Researcher: The starting design is a nanobody against a MazF family transcriptional regulator from Acidiferrobacter sp. SPIII_3.

Target: MGAPAVGAVVLIPFPFSDLSGTKKRPALVLADVGRGDWVCAQITSNPYGDPVAVTLTEGDCVGGSLARTSYIRPGKLFTAHETLFVRVAASVREAILARVRHAVMALVQTGRLPVS

Nanobody: QVQLQESGGGLVQAGGSLRLSCAASRSISDLYSMNWYRQPPGMQRELVATIYREGSIKYADSVKGRFTISRDRARNTVYLQMNSLKPEDTGVYYCNAVLMGPGGLNTFSYWGQGTQVTVSS

How does it sit?

Modeller: Numbered sequentially rather than by an antibody scheme, the binder gathers around target residues T79 to L84. CDR3 pairs backbones with target T79, CDR1 and CDR2 meet T83, and the binder's framework Y37 hydrogen-bonds to H81 and E82. All structures and outcomes here are computed, with none confirmed by experiment.

Researcher: Do the CDR3 mutations T107V and S109I make it a weaker binder?

Modeller: Yes, it is predicted to be weaker. Binder T107 hydrogen-bonds to the backbone of target T79 and H81, and S109 to target D37. Both replacements remove a hydroxyl, which may cost polar contacts, but the candidate has no reliable pose to confirm that.

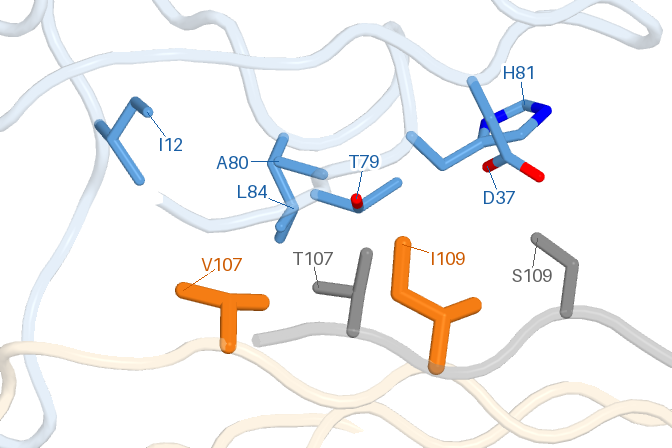
T107V and S109I near target D37, T79 and H81, with old side chains gray, new ones orange and target residues blue. These views use one predicted model apiece and draw its polar contacts as dashes; the text counts only contacts that most of the models share.

Researcher: Would swapping the starting design for the S33L and V98S candidate improve our hit?

Modeller: No, a predicted setback. S33 in CDR1 hydrogen-bonds to target T83, while V98 in CDR3 rests against target H81. Leucine lacks the hydroxyl and serine offers less packing surface, so either could contribute, though the new placement is uncertain.

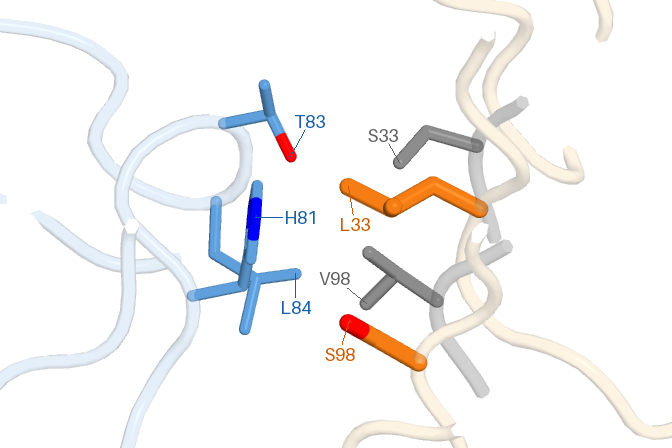
S33L and V98S beside target H81, T83 and L84.

Researcher: If the binder carried N96A and T107R in CDR3, would binding get stronger?

Modeller: No, it is expected to weaken. Both original residues hydrogen-bond to target H81. Alanine gives up a polar group and arginine may crowd the target backbone, but no dependable pose emerges.

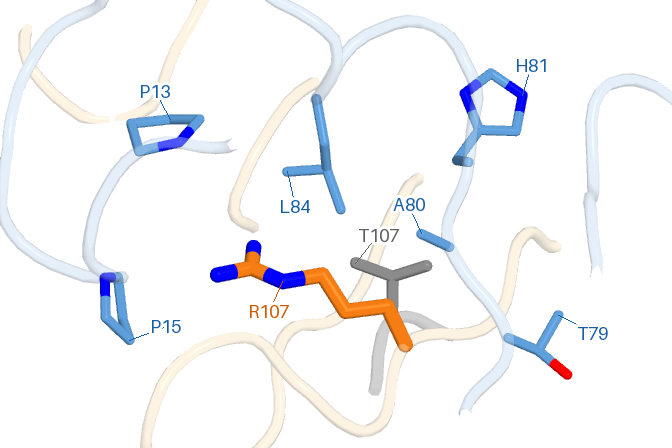
T107R near target T79, H81 and L84.

Researcher: If we make N106G and T107S, do we lose affinity?

Modeller: No, we gain predicted affinity, and this becomes the current lead. Binder N106 hydrogen-bonds to the backbone of target T79, whereas glycine only brushes that region. S107 keeps the bonds to target T79 and H81 and the packing against L84, losing that against A80. Smaller residues may let the loop settle more easily, though the contacts alone don't explain the gain.

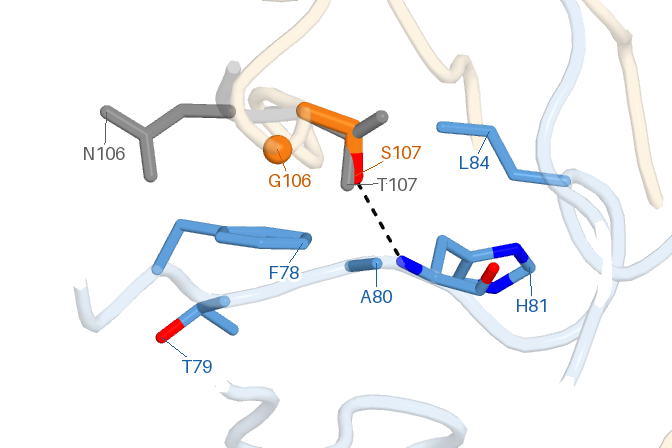
N106G and T107S along target F78 to H81 and L84.

Researcher: Does adding Y52T and S107T weaken the current lead?

Modeller: Yes, predicted binding is far weaker, with no clear pose. Y52 in CDR2 lies against target T83 and hydrogen-bonds to its backbone, which threonine may be too short to reach. S107T restores the starting residue, but its share of the loss is unknown.

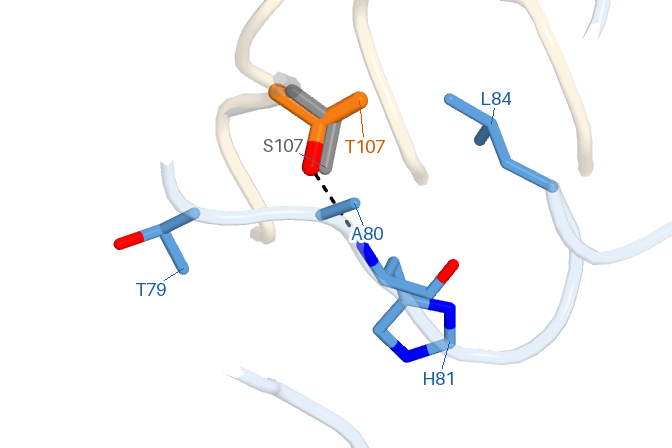
S107T beside target T79, A80, H81 and L84.

Researcher: Would the Y52V and G106A candidate improve on the current lead?

Modeller: No, it is a large predicted setback and cannot be placed reliably. Valine lacks tyrosine's reach and hydroxyl for target T83. Alanine adds a methyl near target F78 to A80 and may restrict a bend that glycine allows.

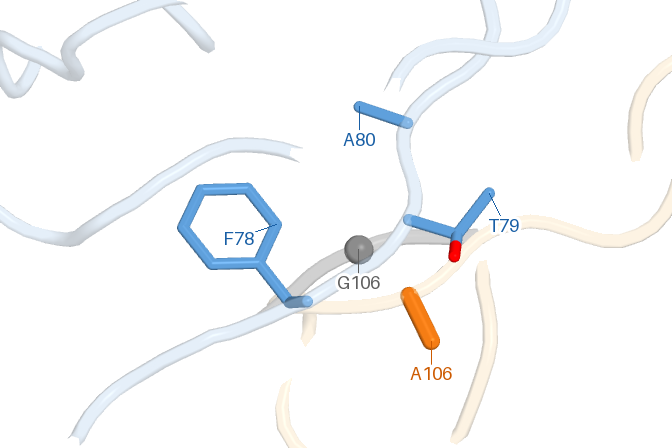
G106A next to target F78, T79 and A80.

Researcher: With V98N and L105Y in CDR3, would binding get stronger?

Modeller: No, modelled binding weakens sharply. Binder V98 and L105 lean on the rings of target H81 and F78, respectively. Making one polar and the other bulkier could upset that packing, although the resulting arrangement is unresolved.

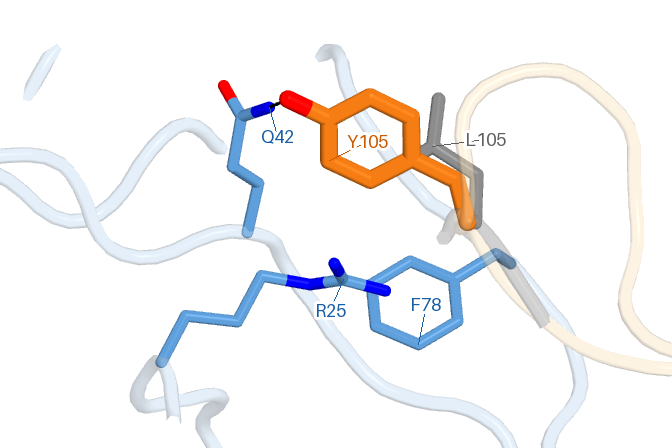
L105Y near target R25, Q42 and F78.

Researcher: If we make S33R and L105E, do we lose affinity?

Modeller: Yes, predicted affinity falls steeply, and the pose is doubtful. Arginine replaces a small hydrogen-bonding partner of target T83, while glutamate puts a charge where leucine meets target F78. Crowding and the cost of burying charge are both plausible.

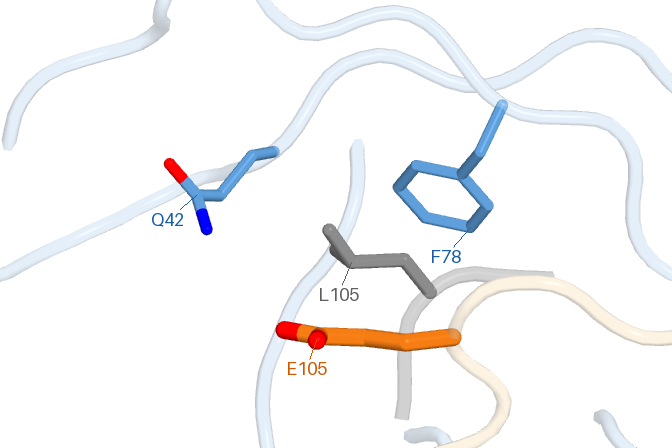
L105E laid onto the current lead's pose, beside target Q42 and F78.

Researcher: Does S33R paired with S107N make a weaker binder?

Modeller: Yes, far weaker in the prediction, with no settled placement. Asparagine is polar but may be too large where serine fits against target T79 and H81. S33R, beside target T83, is again a suspect, but neither candidate isolates it.

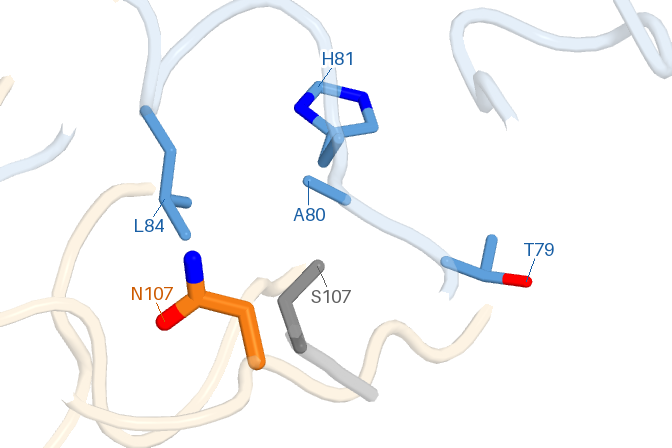
S107N laid onto the current lead's pose, near target T79, H81 and L84.

Researcher: Would switching to G106R and S107T improve our hit?

Modeller: No, a major setback is predicted. Both mutations enlarge the binder segment running along target T79. Since threonine fits in the starting design, arginine seems the likelier obstacle, but the new contacts are unknown.

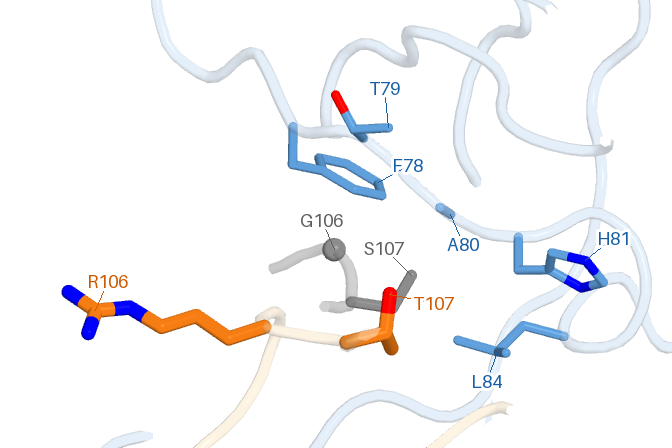
G106R and S107T along target F78 to H81.

Researcher: If the binder carried Y32L and S107R, would it bind more tightly?

Modeller: No, it is expected to bind much more weakly, without a convincing pose. Y32 in CDR1 lies against target P13 and L84, and leucine may cover them less well. Arginine could also disrupt the backbone pairing with target T79.

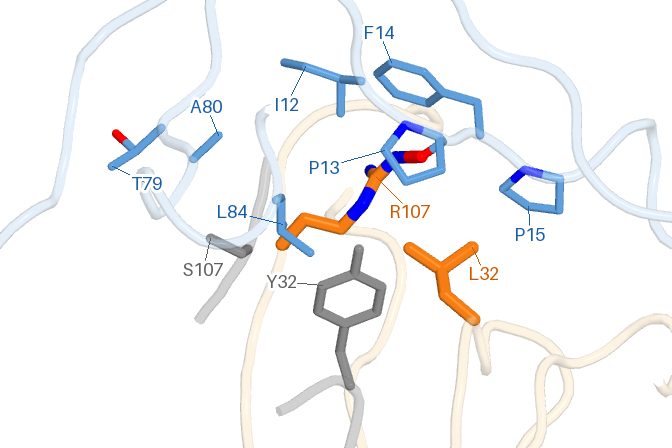
Y32L and S107R near target P13, T79 and L84.

Researcher: Do V98A and G106F cost us affinity?

Modeller: Yes, computed affinity drops greatly. Alanine trims the side chain touching target H81, while phenylalanine adds a ring where glycine skims target F78 to A80. A gap or a clash could result, but the geometry is too uncertain to tell.

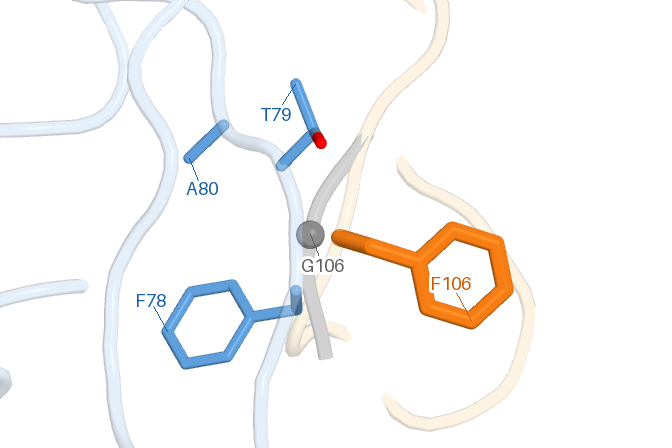
G106F beside target F78, T79 and A80.

Researcher: Do S33N and G106K weaken binding?

Modeller: Yes, predicted binding is weaker, and the binder finds no firm position. Asparagine can hydrogen-bond, but perhaps not to target T83 with serine's geometry. Lysine adds length and charge near target T79 and reduces backbone freedom.

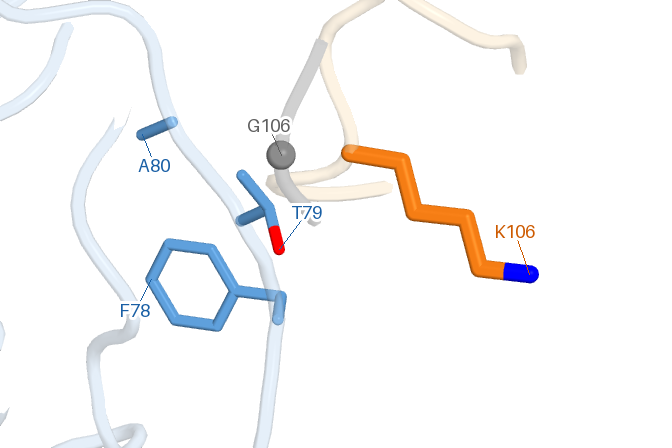
G106K near target F78, T79 and A80.

Researcher: Would the G101W and G106E candidate be an improvement?

Modeller: No, a large setback in the prediction. G101 in CDR3 has no consistent target contact, and G106 only grazes the surface. Replacing both glycines may alter the loop's shape, though there is no trustworthy pose to show it.

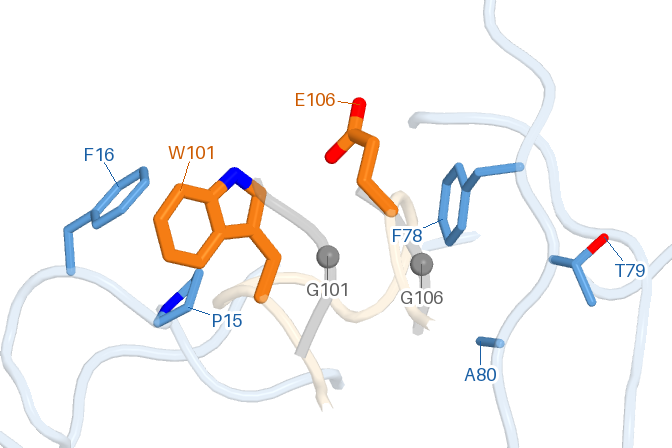
G101W and G106E laid onto the current lead's pose, near target P15, F16 and F78 to A80.

Researcher: Would S33Y with M100F strengthen binding?

Modeller: No, modelled binding weakens and the placement becomes unclear. Tyrosine is much larger than the serine bonded to target T83. M100 in CDR3 nestles against target P15 and L84, where a rigid ring may adapt less well than methionine.

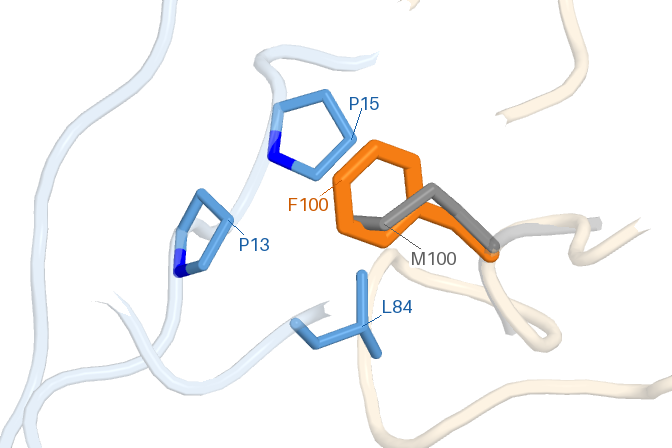
M100F beside target P13, P15 and L84.

Researcher: If we make V98I and S107D, does affinity fall?

Modeller: Yes, predicted affinity falls a long way. Isoleucine adds bulk against target H81, and aspartate brings negative charge toward the backbone of T79 and H81, where carbonyl oxygens could repel it. Without a credible pose, both remain conjectures.

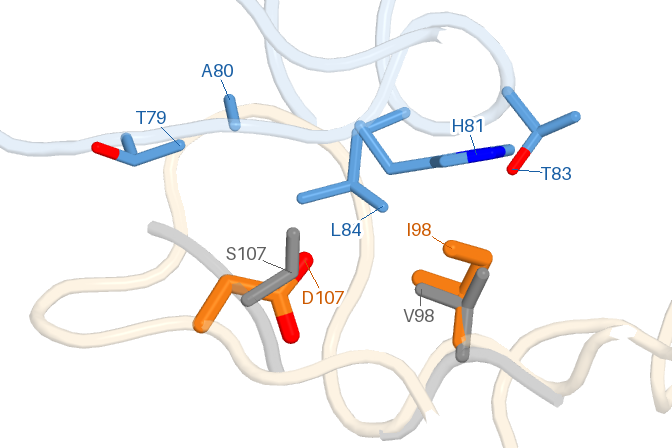
V98I and S107D laid onto the current lead's pose, near target T79, H81 and L84.

Researcher: Do G103A and S109N in CDR3 make a weaker binder?

Modeller: Yes, weaker as modelled. N109 hydrogen-bonds to target D37, which serine only grazes in the current lead. The light touch at binder position 103 moves from target F16 to F14 and P15, and binder M100 trades target L84 for P13. These contacts don't explain the loss.

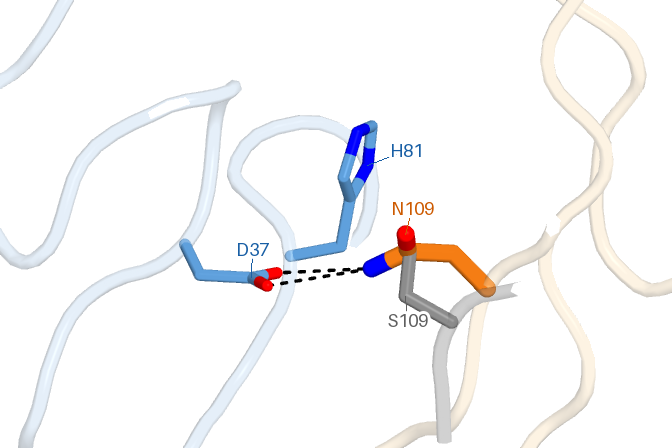
S109N next to target D37 and H81.

Researcher: Would trading the current lead for the Y32D and Y52H candidate help?

Modeller: No, it is a predicted setback. Binder D32 keeps target L84 but loses P13, and H52 keeps the bond to target T83's backbone but loses the packing. Elsewhere, binder N35 and L47 gain contact with T83, and V98 replaces S107 against L84. That apparently fails to make up for the tyrosines' broad surfaces.

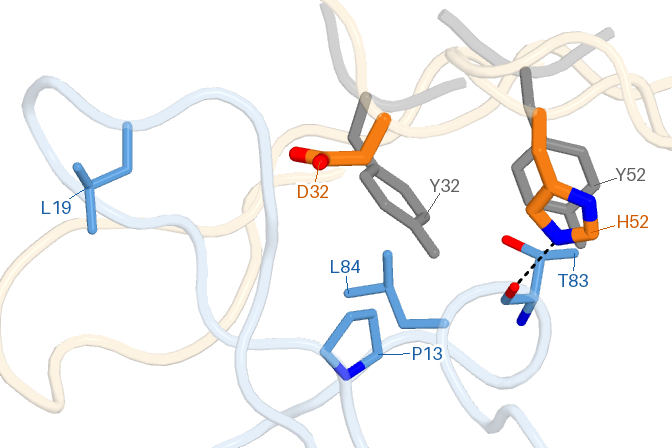
Y32D and Y52H near target P13, T83 and L84.

Researcher: If the binder carried G101V and L105P, would binding get stronger?

Modeller: Yes, predicted binding gets much stronger, making this the current lead. Where binder L105 rests on target F78, proline engages F14 and Q42 as well. V101 only brushes target P15, and binder M100 shifts from target L84 to P13. Proline's compact ring may fit this patch and stiffen the loop, but its effect cannot be separated from valine's.

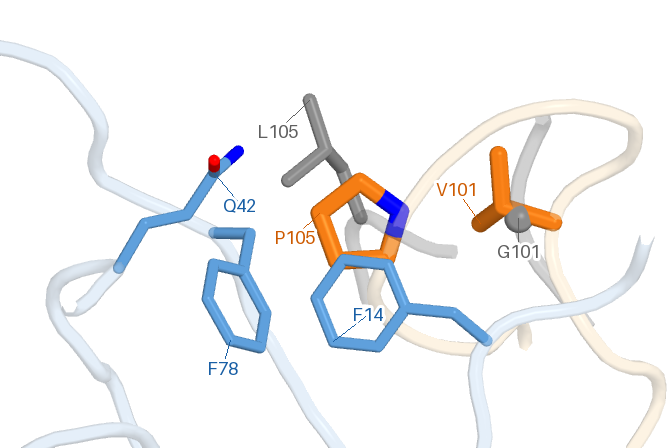
G101V and L105P with target F14, Q42 and F78.

Researcher: Which design is best overall?

Modeller: The one carrying G101V, L105P, N106G and T107S. It is predicted to bind far better than the start, with moderate confidence in its interface.

Its sequence: QVQLQESGGGLVQAGGSLRLSCAASRSISDLYSMNWYRQPPGMQRELVATIYREGSIKYADSVKGRFTISRDRARNTVYLQMNSLKPEDTGVYYCNAVLMVPGGPGSFSYWGQGTQVTVSS

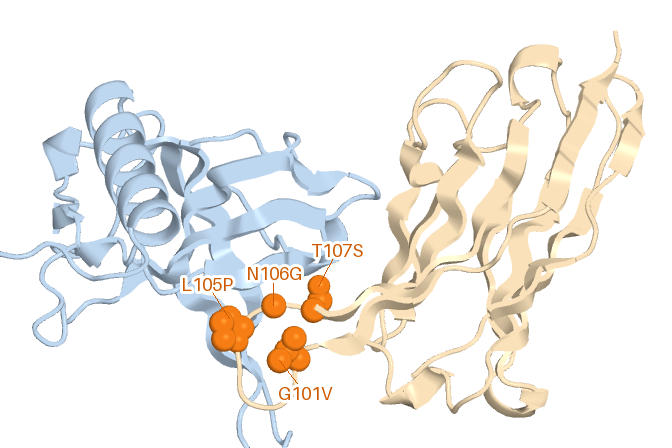
The whole final complex, with the target pale blue, the binder pale orange and side chains that differ from the start as orange spheres.

Researcher: What does this target want from a binder?

Modeller: The predictions favor hydrogen bonds around target T79 to T83, flanked by nonpolar packing. On the binder, that means a small polar S107 along the backbone of target T79 and H81, with glycine at 106. Binder Y37 and N96 bond to target H81, S33 to target T83, and S109 to target D37.

For packing, they favor binder tyrosines at 32 and 52 against target P13, L84 and T83, valine at 98 against H81, flexible methionine at 100 along P13 to P15, and proline at 105, accompanied by V101, against F14, Q42 and F78.

They disfavor bulk or charge at binder positions 33, 106 and 107, smaller replacements for those tyrosines, and departures from valine at 98. Because every candidate changes two residues, these preferences are inferred from pairs.